Designing a minibinder against a Bacteroidales DUF177 domain-containing protein

The surface covered by the binder centred on a target helix bearing aromatic, aliphatic and acidic side chains, flanked by a strand, an acidic loop and a hydrophobic loop. The structures were modelled, so every effect on binding described here is a prediction, not a measurement.

Target sequence: MGKFTAFKVQLASLPDGHHEQDFEITTEFFKNMENTDIISSDVKVHLDLVKKNDTYDCRFHCKGMLQIPCDRCLDPLDHEVDTEYHVIVKYGENYDDGADNLLVIPYSNSYLNVAYILYDTILLTIPLRHVHPMGKCNRAMAAVLSRHKGGGDEETEEALDDVDAEIESGSED

Starting binder, 67 residues: PEDLRRYPEQYINIVRSMGHGEEYEEPNSADLEAAIARGDRPAVLAIIARKLRQFHRKYFGPDPLDQ

Co-folded model of the target and the binder:
């Protein structure tokens, strides 16, 4: 069953020159990858492929939006994807990916499935800590800090004496 | 300005998302550390992408999505 059939890029049969192919990275794509961190996805990918002899210069441009959980409030956070990935693909006797920016695939492969390449490229755009911009997190957290002096001015008057304790009591990493 | 030291940890996060988090290989290597130190973002991304491809091949085989 080919959940990733749309991500096949034909290589050997292409004439030399420029070729293009489009992909869609949807919420179902991440479900099929068994990823549980991505809430939703609408990312378009455009491949520019330049073939010269047995060398394929591949440039993927990924543009769109993800929704991911905010690390501070857990509500959905919009994450813009606009990134390019460049890889040179060559045919050779054996699979070899020991060099930067170069992927060698065996002559027995008529195509390359790029689904993992795109998955990794998109996930690499997500920062390690991803939170709403200051003041745009769930206002319930901001209101809790105000009402309870959550280690700050409302709670710490009695129990906490600096902002660090307030921050720690207000959220978990 | 992007902190290139994030990418080794992002490698770990990505491999963990695929159900092999306890069996990941540390991404550290001399070439990766050198690329980070000189601020060479394209080199860092290329090295990390290579390590991710090696991980996929190790756990899913050379053509896992076409099985």
């Amino acid at each position: 069953m080919g959940k990733f059939t749309a991500f096949k890029v034909q290589l050997a049969s292409l004439p030399d020159g420029h070729h293009e192919q489009d992909f869609e990275i949807t919420t179902e794509f991440f479900k099929n990858m068994e990823n549980t961190d991505i809430i939703s996805s609408d990312v378009k990918v455009h491949l520019d492929l330049v073939k010269k002899n047995d060398t394929y210069d591949c440039r993927f441009h990924c543009k769109g939006m993800l929704q991911i959980p905010c690390d501070r409030c857990l509500d959905p956070l919009d994450h813009e994807v606009d990134t390019e990935y460049h890889v040179i693909v060559k045919y050779g006797e054996n699979y070899d990916d020991g060099a930067d920016n170069l992927l060698v695939i065996p002559y027995s492969n008529s195509y390359l499935n790029v689904a993992y390449i795109l998955y990794d490229t998109i996930l690499l755009t997500i920062p390690l800590r991803h939170v709403h911009p200051m003041g745009k997190c769930n206002r319930a957290m901001a209101a809790v800090l105000s009402r309870h002096k959550g280690g700050g001015d409302e709670e710490t008057e009695e129990a906490l004496d600096d902002v660090d304790a307030e921050i720690e009591s207000g959220s978990e990493d | 300005p992007e902190d290139l030291r994030r990418y080794p940890e992002q490698y770990i996060n990505i491999v963990r998302s695929m159900g092999h988090g306890e069996e990941y290989e540390e991404p550290n290597s001399a070439d990766l550390e050198a690329a980070i130190a000189r601020g060479d973002r394209p080199a860092v991304l290329a090295i990390i992408a290579r390590k991710l491809r090696q991980f996929h091949r190790k756990y899913f085989g050379p053509d896992p999505l076409d099985q």

Binder helix 1 lay against target Leu123, Leu124 and Leu128, helix 3 reached from target Tyr116 and Asp120 to Asp97 and Asp100, and the tail rested near target Phe4. Swaps always refer to the binder, and each step was compared with the baseline, the best design so far.

Step 1. R50E/L52V/Q54N changed helix 3, where Arg50 formed a salt bridge with target Asp100, Leu52 contacted target Asp120 and Leu124, and Gln54 touched target Asp97. Predicted affinity fell sharply, and no reliable complex emerged. Glutamate facing an acidic loop probably caused repulsion, though the other swaps may have contributed.

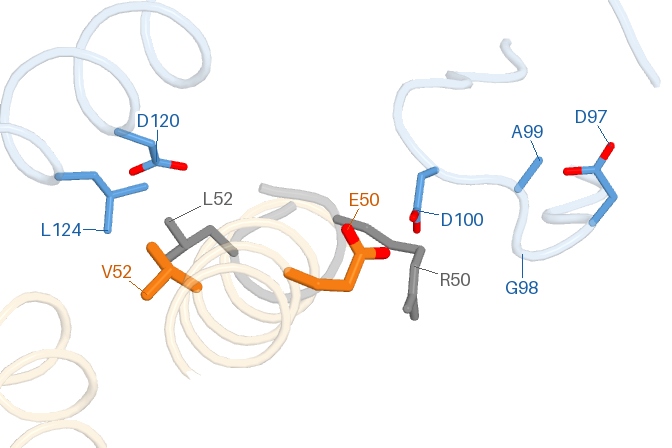
R50E and L52V near target Asp97, Asp100, Asp120 and Leu124, with old side chains gray, new ones orange and target residues blue. Here and below, any dashes link polar atoms that lie close in one sampled model; only those that persist from model to model count as bonds in the text.

Step 2. M18Q/A49H/L65A replaced Met18, against target Tyr116 and Tyr119; Ala49, against target Tyr85; and the tail's Leu65, against target Phe4, Asn113, Ala115 and Tyr116. The modelled interface improved, giving a new baseline. Gln18 hydrogen-bonded to target Tyr119 and the Met33 backbone, Ala65 kept most of leucine's partners, and His49 additionally reached target Asp120, Thr121 and Leu124, perhaps filling space that alanine had left empty.

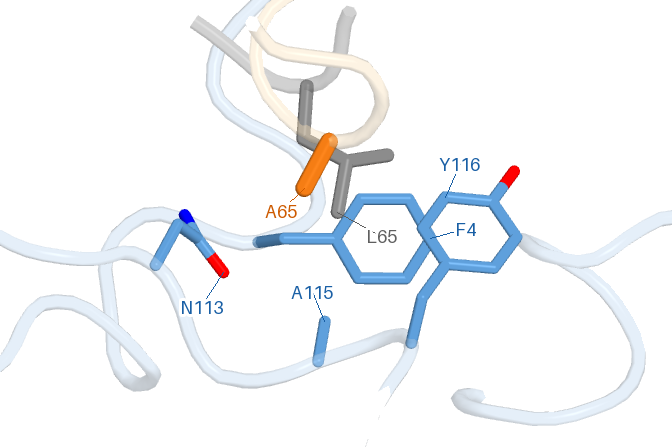
L65A beside target Phe4, Asn113, Ala115 and Tyr116.

Step 3. Q10L/N13R altered helix 1, where Gln10 hydrogen-bonded to the backbone of target Leu124 and Ile126, and Asn13 grazed target Leu128. The pair was predicted to improve binding and was carried forward. Leu10 nestled against target Leu124 and Leu128, while Arg13 bonded to the backbone of target Leu123, Ile126 and Pro127. They plausibly divided the work, leucine covering nonpolar side chains and arginine satisfying exposed carbonyls.

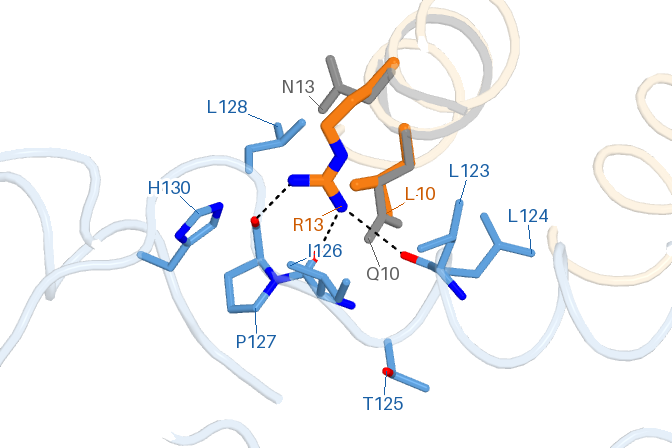
Q10L and N13R along target Leu123 to Leu128.

Step 4. Y7N/L52R exchanged Tyr7, which lay on target Leu124, and Leu52, which lay on target Asp120. This was computed to be highly unfavorable, leaving the binder without a dependable placement. Although arginine might seem suited to aspartate, losing hydrophobic side chains here may have disrupted packing.

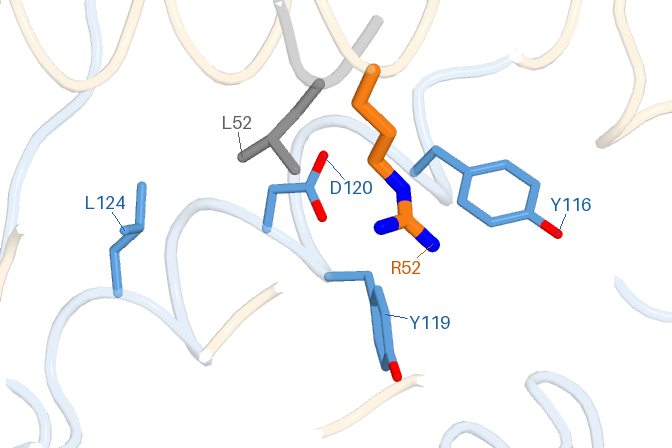
L52R near target Tyr116, Tyr119, Asp120 and Leu124.

Step 5. F60Y/P64E changed residues that both rested on target Tyr116. Predicted affinity fell. Tyr60 kept that contact, but Glu64 only skimmed the ring, and binder Ala65 lost target Phe4. Proline's rigidity may have held the tail in place.

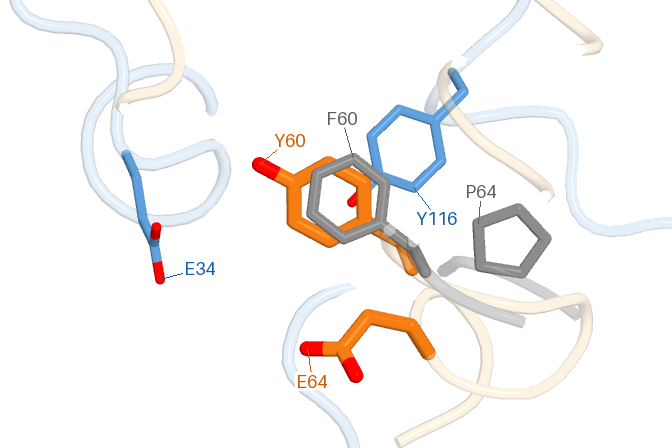
P64E and F60Y with target Glu34 and Tyr116.

Step 6. S17V/L52Q removed Ser17's hydrogen bond to target Tyr119 and replaced Leu52 beside target Asp120. The modelled interface deteriorated severely, with no trustworthy binding geometry. Every pose lost so far had involved replacing Leu52, suggesting a packing role, though it was never changed alone.

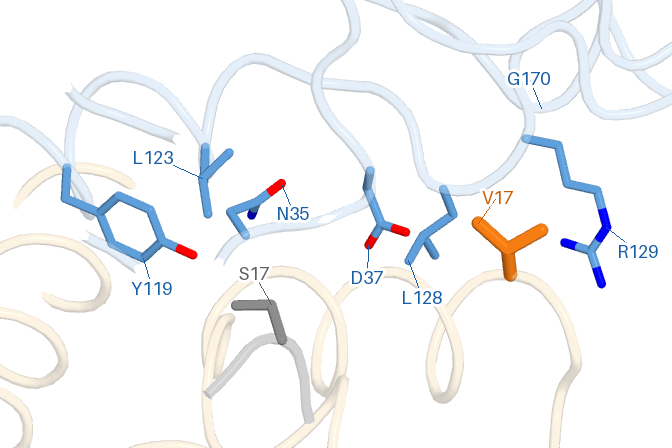
S17V, laid onto the earlier design's pose, near target Asn35, Tyr119 and Leu123.

Step 7. R13W/Q54N replaced Arg13, bonded to the target backbone around Ile126, and Gln54, bonded to the backbone of target Asp97. The swaps were predicted to impair binding greatly, and the docking became uncertain. Tryptophan cannot reproduce arginine's fan of hydrogen-bond donors, and asparagine may have been too short.

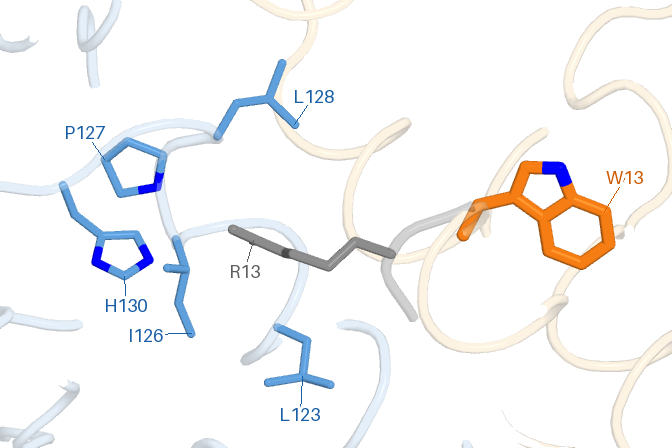
R13W, laid onto the earlier design's pose, near target Leu123, Ile126 and Pro127.

Step 8. Q18M/H49A restored two starting residues, replacing Gln18 at target Tyr119 and His49 among target Tyr85, Asp120, Thr121 and Leu124. The modelled interface deteriorated. Met18 regained target Tyr116 but lacked the hydrogen bond, and Ala49 reached only target Tyr85. At least one of these positions thus appeared to contribute to step 2's gain.

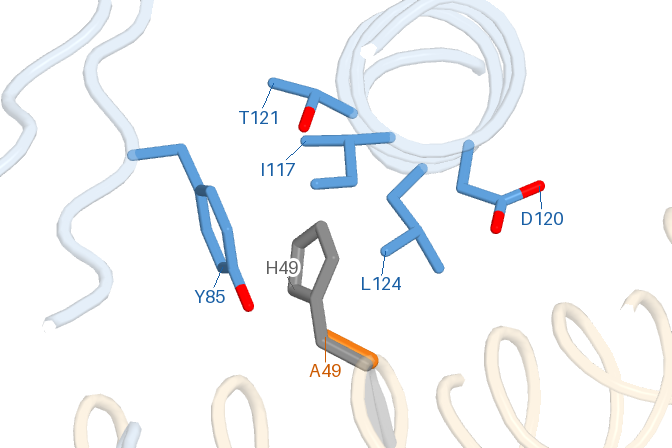
H49A among target Tyr85, Asp120, Thr121 and Leu124.

Step 9. D3K/H49Y changed Asp3, which had no lasting target contact, and His49, in its site beside target Tyr85. The combination was computed to be unfavorable. Lys3 stayed unengaged, while Tyr49 kept histidine's partners and added a hydrogen bond to target Thr121, so the contacts did not explain the decline.

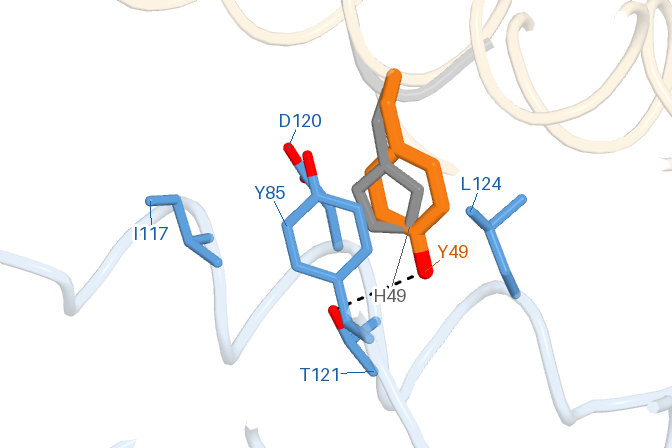
H49Y among target Tyr85, Asp120, Thr121 and Leu124.

Step 10. I12M/H56R replaced Ile12, clear of the target, and His56, which leaned on target Tyr116 and hydrogen-bonded to target Asp120. Predicted affinity rose, and this became the baseline. Met12 remained clear, whereas Arg56 kept Tyr116 and formed a salt bridge with Asp120. That charge pairing was the likelier cause, despite binder Ser17 and Gln18 losing their bonds to target Tyr119.

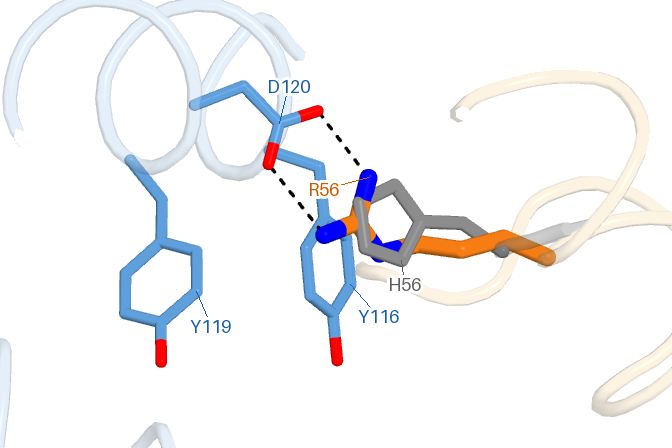
H56R beside target Tyr116, Tyr119 and Asp120.

Step 11. E9R/S17Q changed Glu9, against target Leu128, and Ser17, now only brushing target Tyr119. Predicted affinity held roughly steady, and the baseline stood. Arg9 kept Leu128, and Gln17 hydrogen-bonded to target Asn35 and Asp37. Binder Arg50 lost its salt bridge to target Asp100, possibly offsetting any gain.

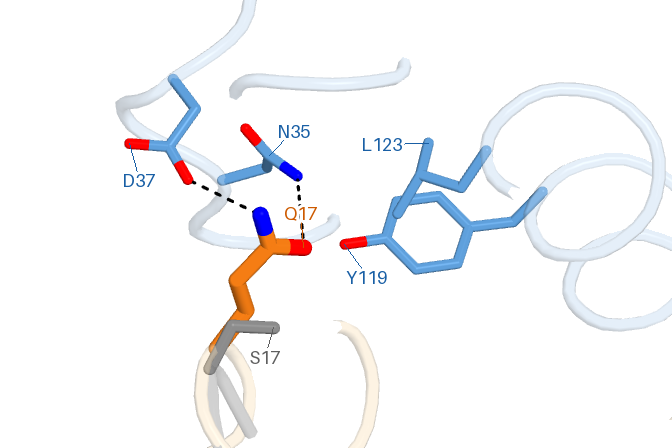
S17Q near target Asn35, Asp37 and Tyr119.

Step 12. E9R/Y24V/N28S combined the swap at Glu9, on target Leu128, with changes to loop residues lacking stable target contacts. The result was computed to be about neutral. Val24 and Ser28 stayed off the interface, and Arg9 still met Leu128, presumably through the aliphatic stem it shares with glutamate.

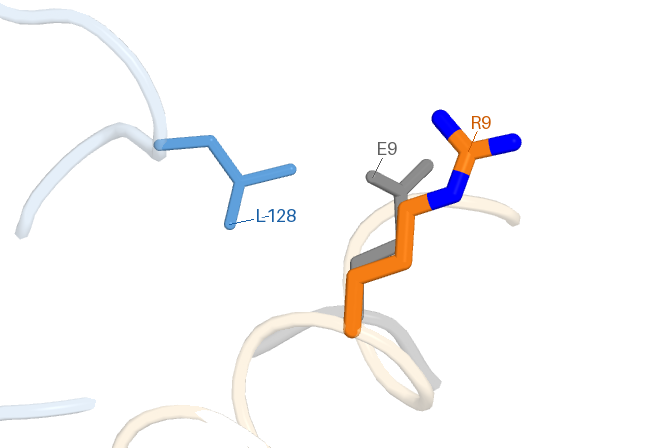
E9R against target Leu128.

Step 13. H49K/R56I replaced His49 and Arg56, which both engaged target Asp120. The modelled interface deteriorated markedly. Lys49 retained only target Tyr85 and Leu124, and Ile56 only target Tyr116, while binder Tyr7 and Leu10 slipped off Leu124. Leaving the Asp120 carboxylate without these partners was probably costly.

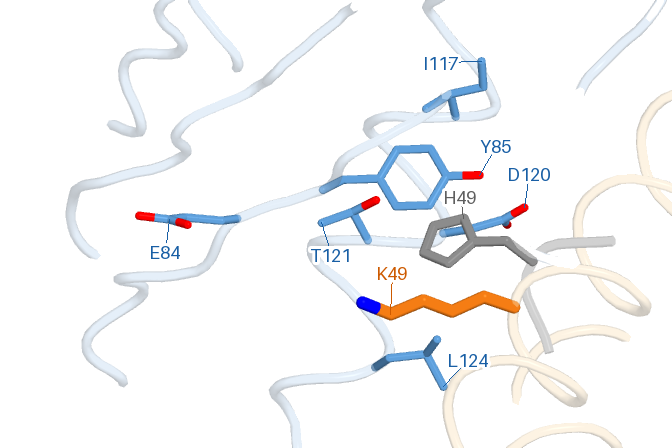
H49K near target Tyr85, Asp120, Thr121 and Leu124.

Step 14. H49K/R56H changed the same partners of target Asp120. This was predicted to impair binding, though less than step 13. Lys49 again missed Asp120, but His56 hydrogen-bonded to it. Because the two variants differed only at position 56, histidine outperformed isoleucine there, probably by satisfying the carboxylate.

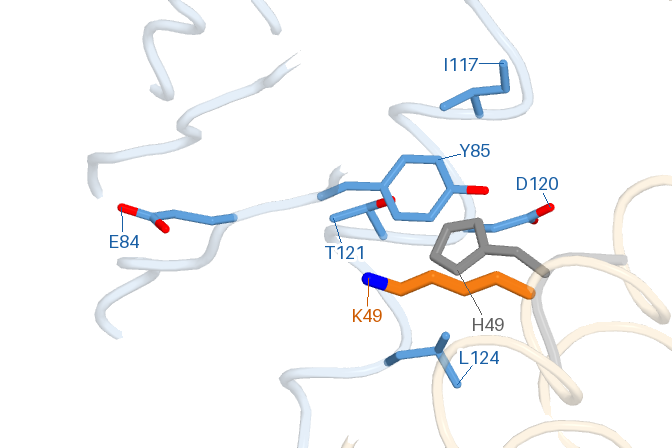
H49K with target Tyr85, Asp120, Thr121 and Leu124.

Step 15. E9R/D63N altered Glu9, on target Leu128, and Asp63, at the fringe of target Asn109. The modelled interface was essentially as good as before, and the baseline remained. Both contacts persisted, suggesting that charge mattered little at these positions.

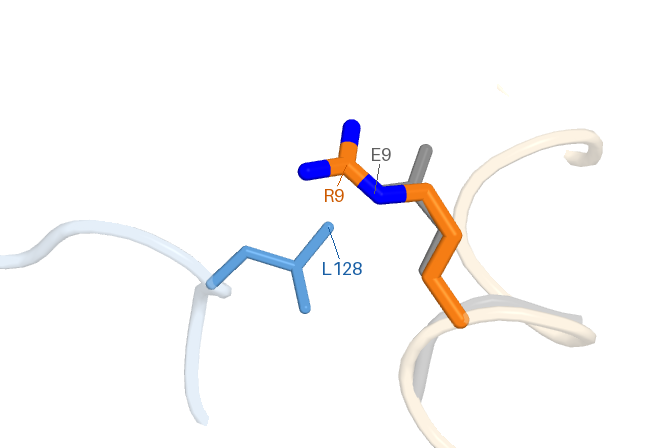
E9R beside target Leu128.

Step 16. S17Q/D63N replaced residues in glancing contact with target Tyr119 and Asn109, respectively. Predicted affinity hardly moved, so neither swap was kept. Gln17 hydrogen-bonded to target Tyr119 and the Glu34 backbone, and Asn63 to target Tyr95. Such peripheral bonds may merely have replaced bonds to water.

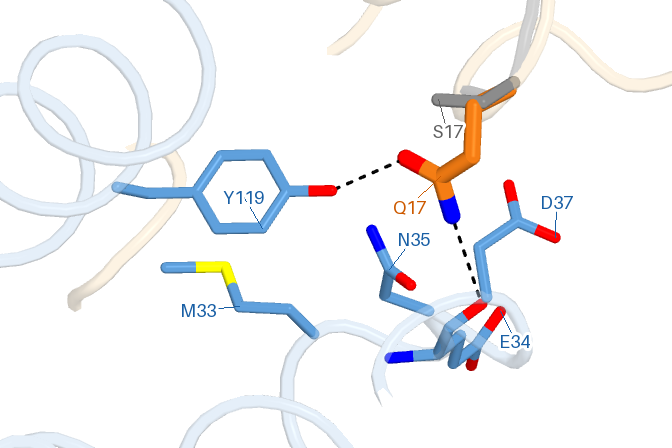
S17Q near target Glu34, Asn35 and Tyr119.

Step 17. I14L/R57P changed Ile14, against target Leu123 and Leu124, and Arg57, against target Tyr95. The pair was computed to be unfavorable. Leu14 kept its partners, but Pro57 made no sustained contact, the binder shifted, and its tail lost contacts with target Phe4, Asn113 and Tyr116. Proline, lacking a backbone NH, probably distorted helix 3.

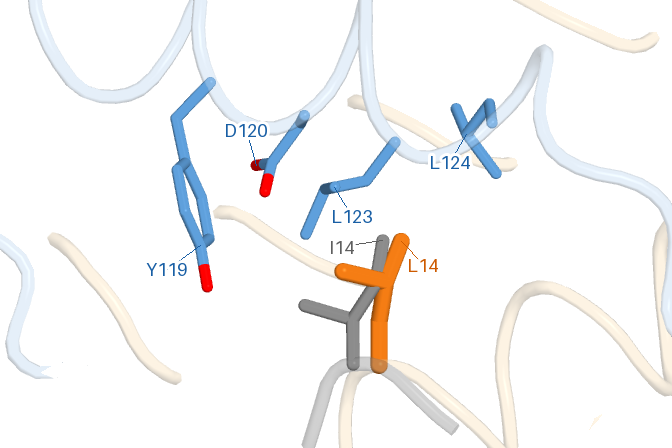
I14L beside target Leu123 and Leu124.

The best design came from step 10 and carried Q10L/I12M/N13R/M18Q/A49H/H56R/L65A. Its interface was modelled with confidence, and its predicted binding far exceeded that of the start.

Final binder: PEDLRRYPELYMRIVRSQGHGEEYEEPNSADLEAAIARGDRPAVLAIIHRKLRQFRRKYFGPDPADQ

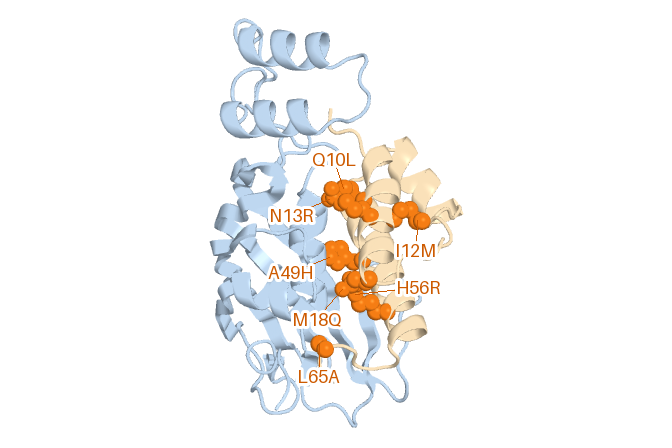
The final complex, with the target pale blue, the binder pale orange and side chains differing from the start as orange spheres.

The predictions favored hydrophobic cover for target Leu123, Leu124 and Leu128, supplied by binder Tyr7, Leu10, Ile14 and Ile48, with binder Arg13 donating hydrogen bonds to the adjacent backbone. Around target Asp120 they favored histidine at binder position 49, leucine at 52 and arginine at 56. Binder Arg50, Arg53 and Gln54 complemented the acidic loop at target Asp97 and Asp100, while binder Pro64 and Ala65 seated the tail on target Tyr116.

Although most evidence came from combined swaps, the models argued against negative charge facing the acidic loop, a nonpolar residue at binder position 56, replacing binder Arg13, His49 or Leu52, and proline in helix 3. Changes at binder positions 9 and 63, and extra hydrogen bonds from position 17, brought little predicted benefit.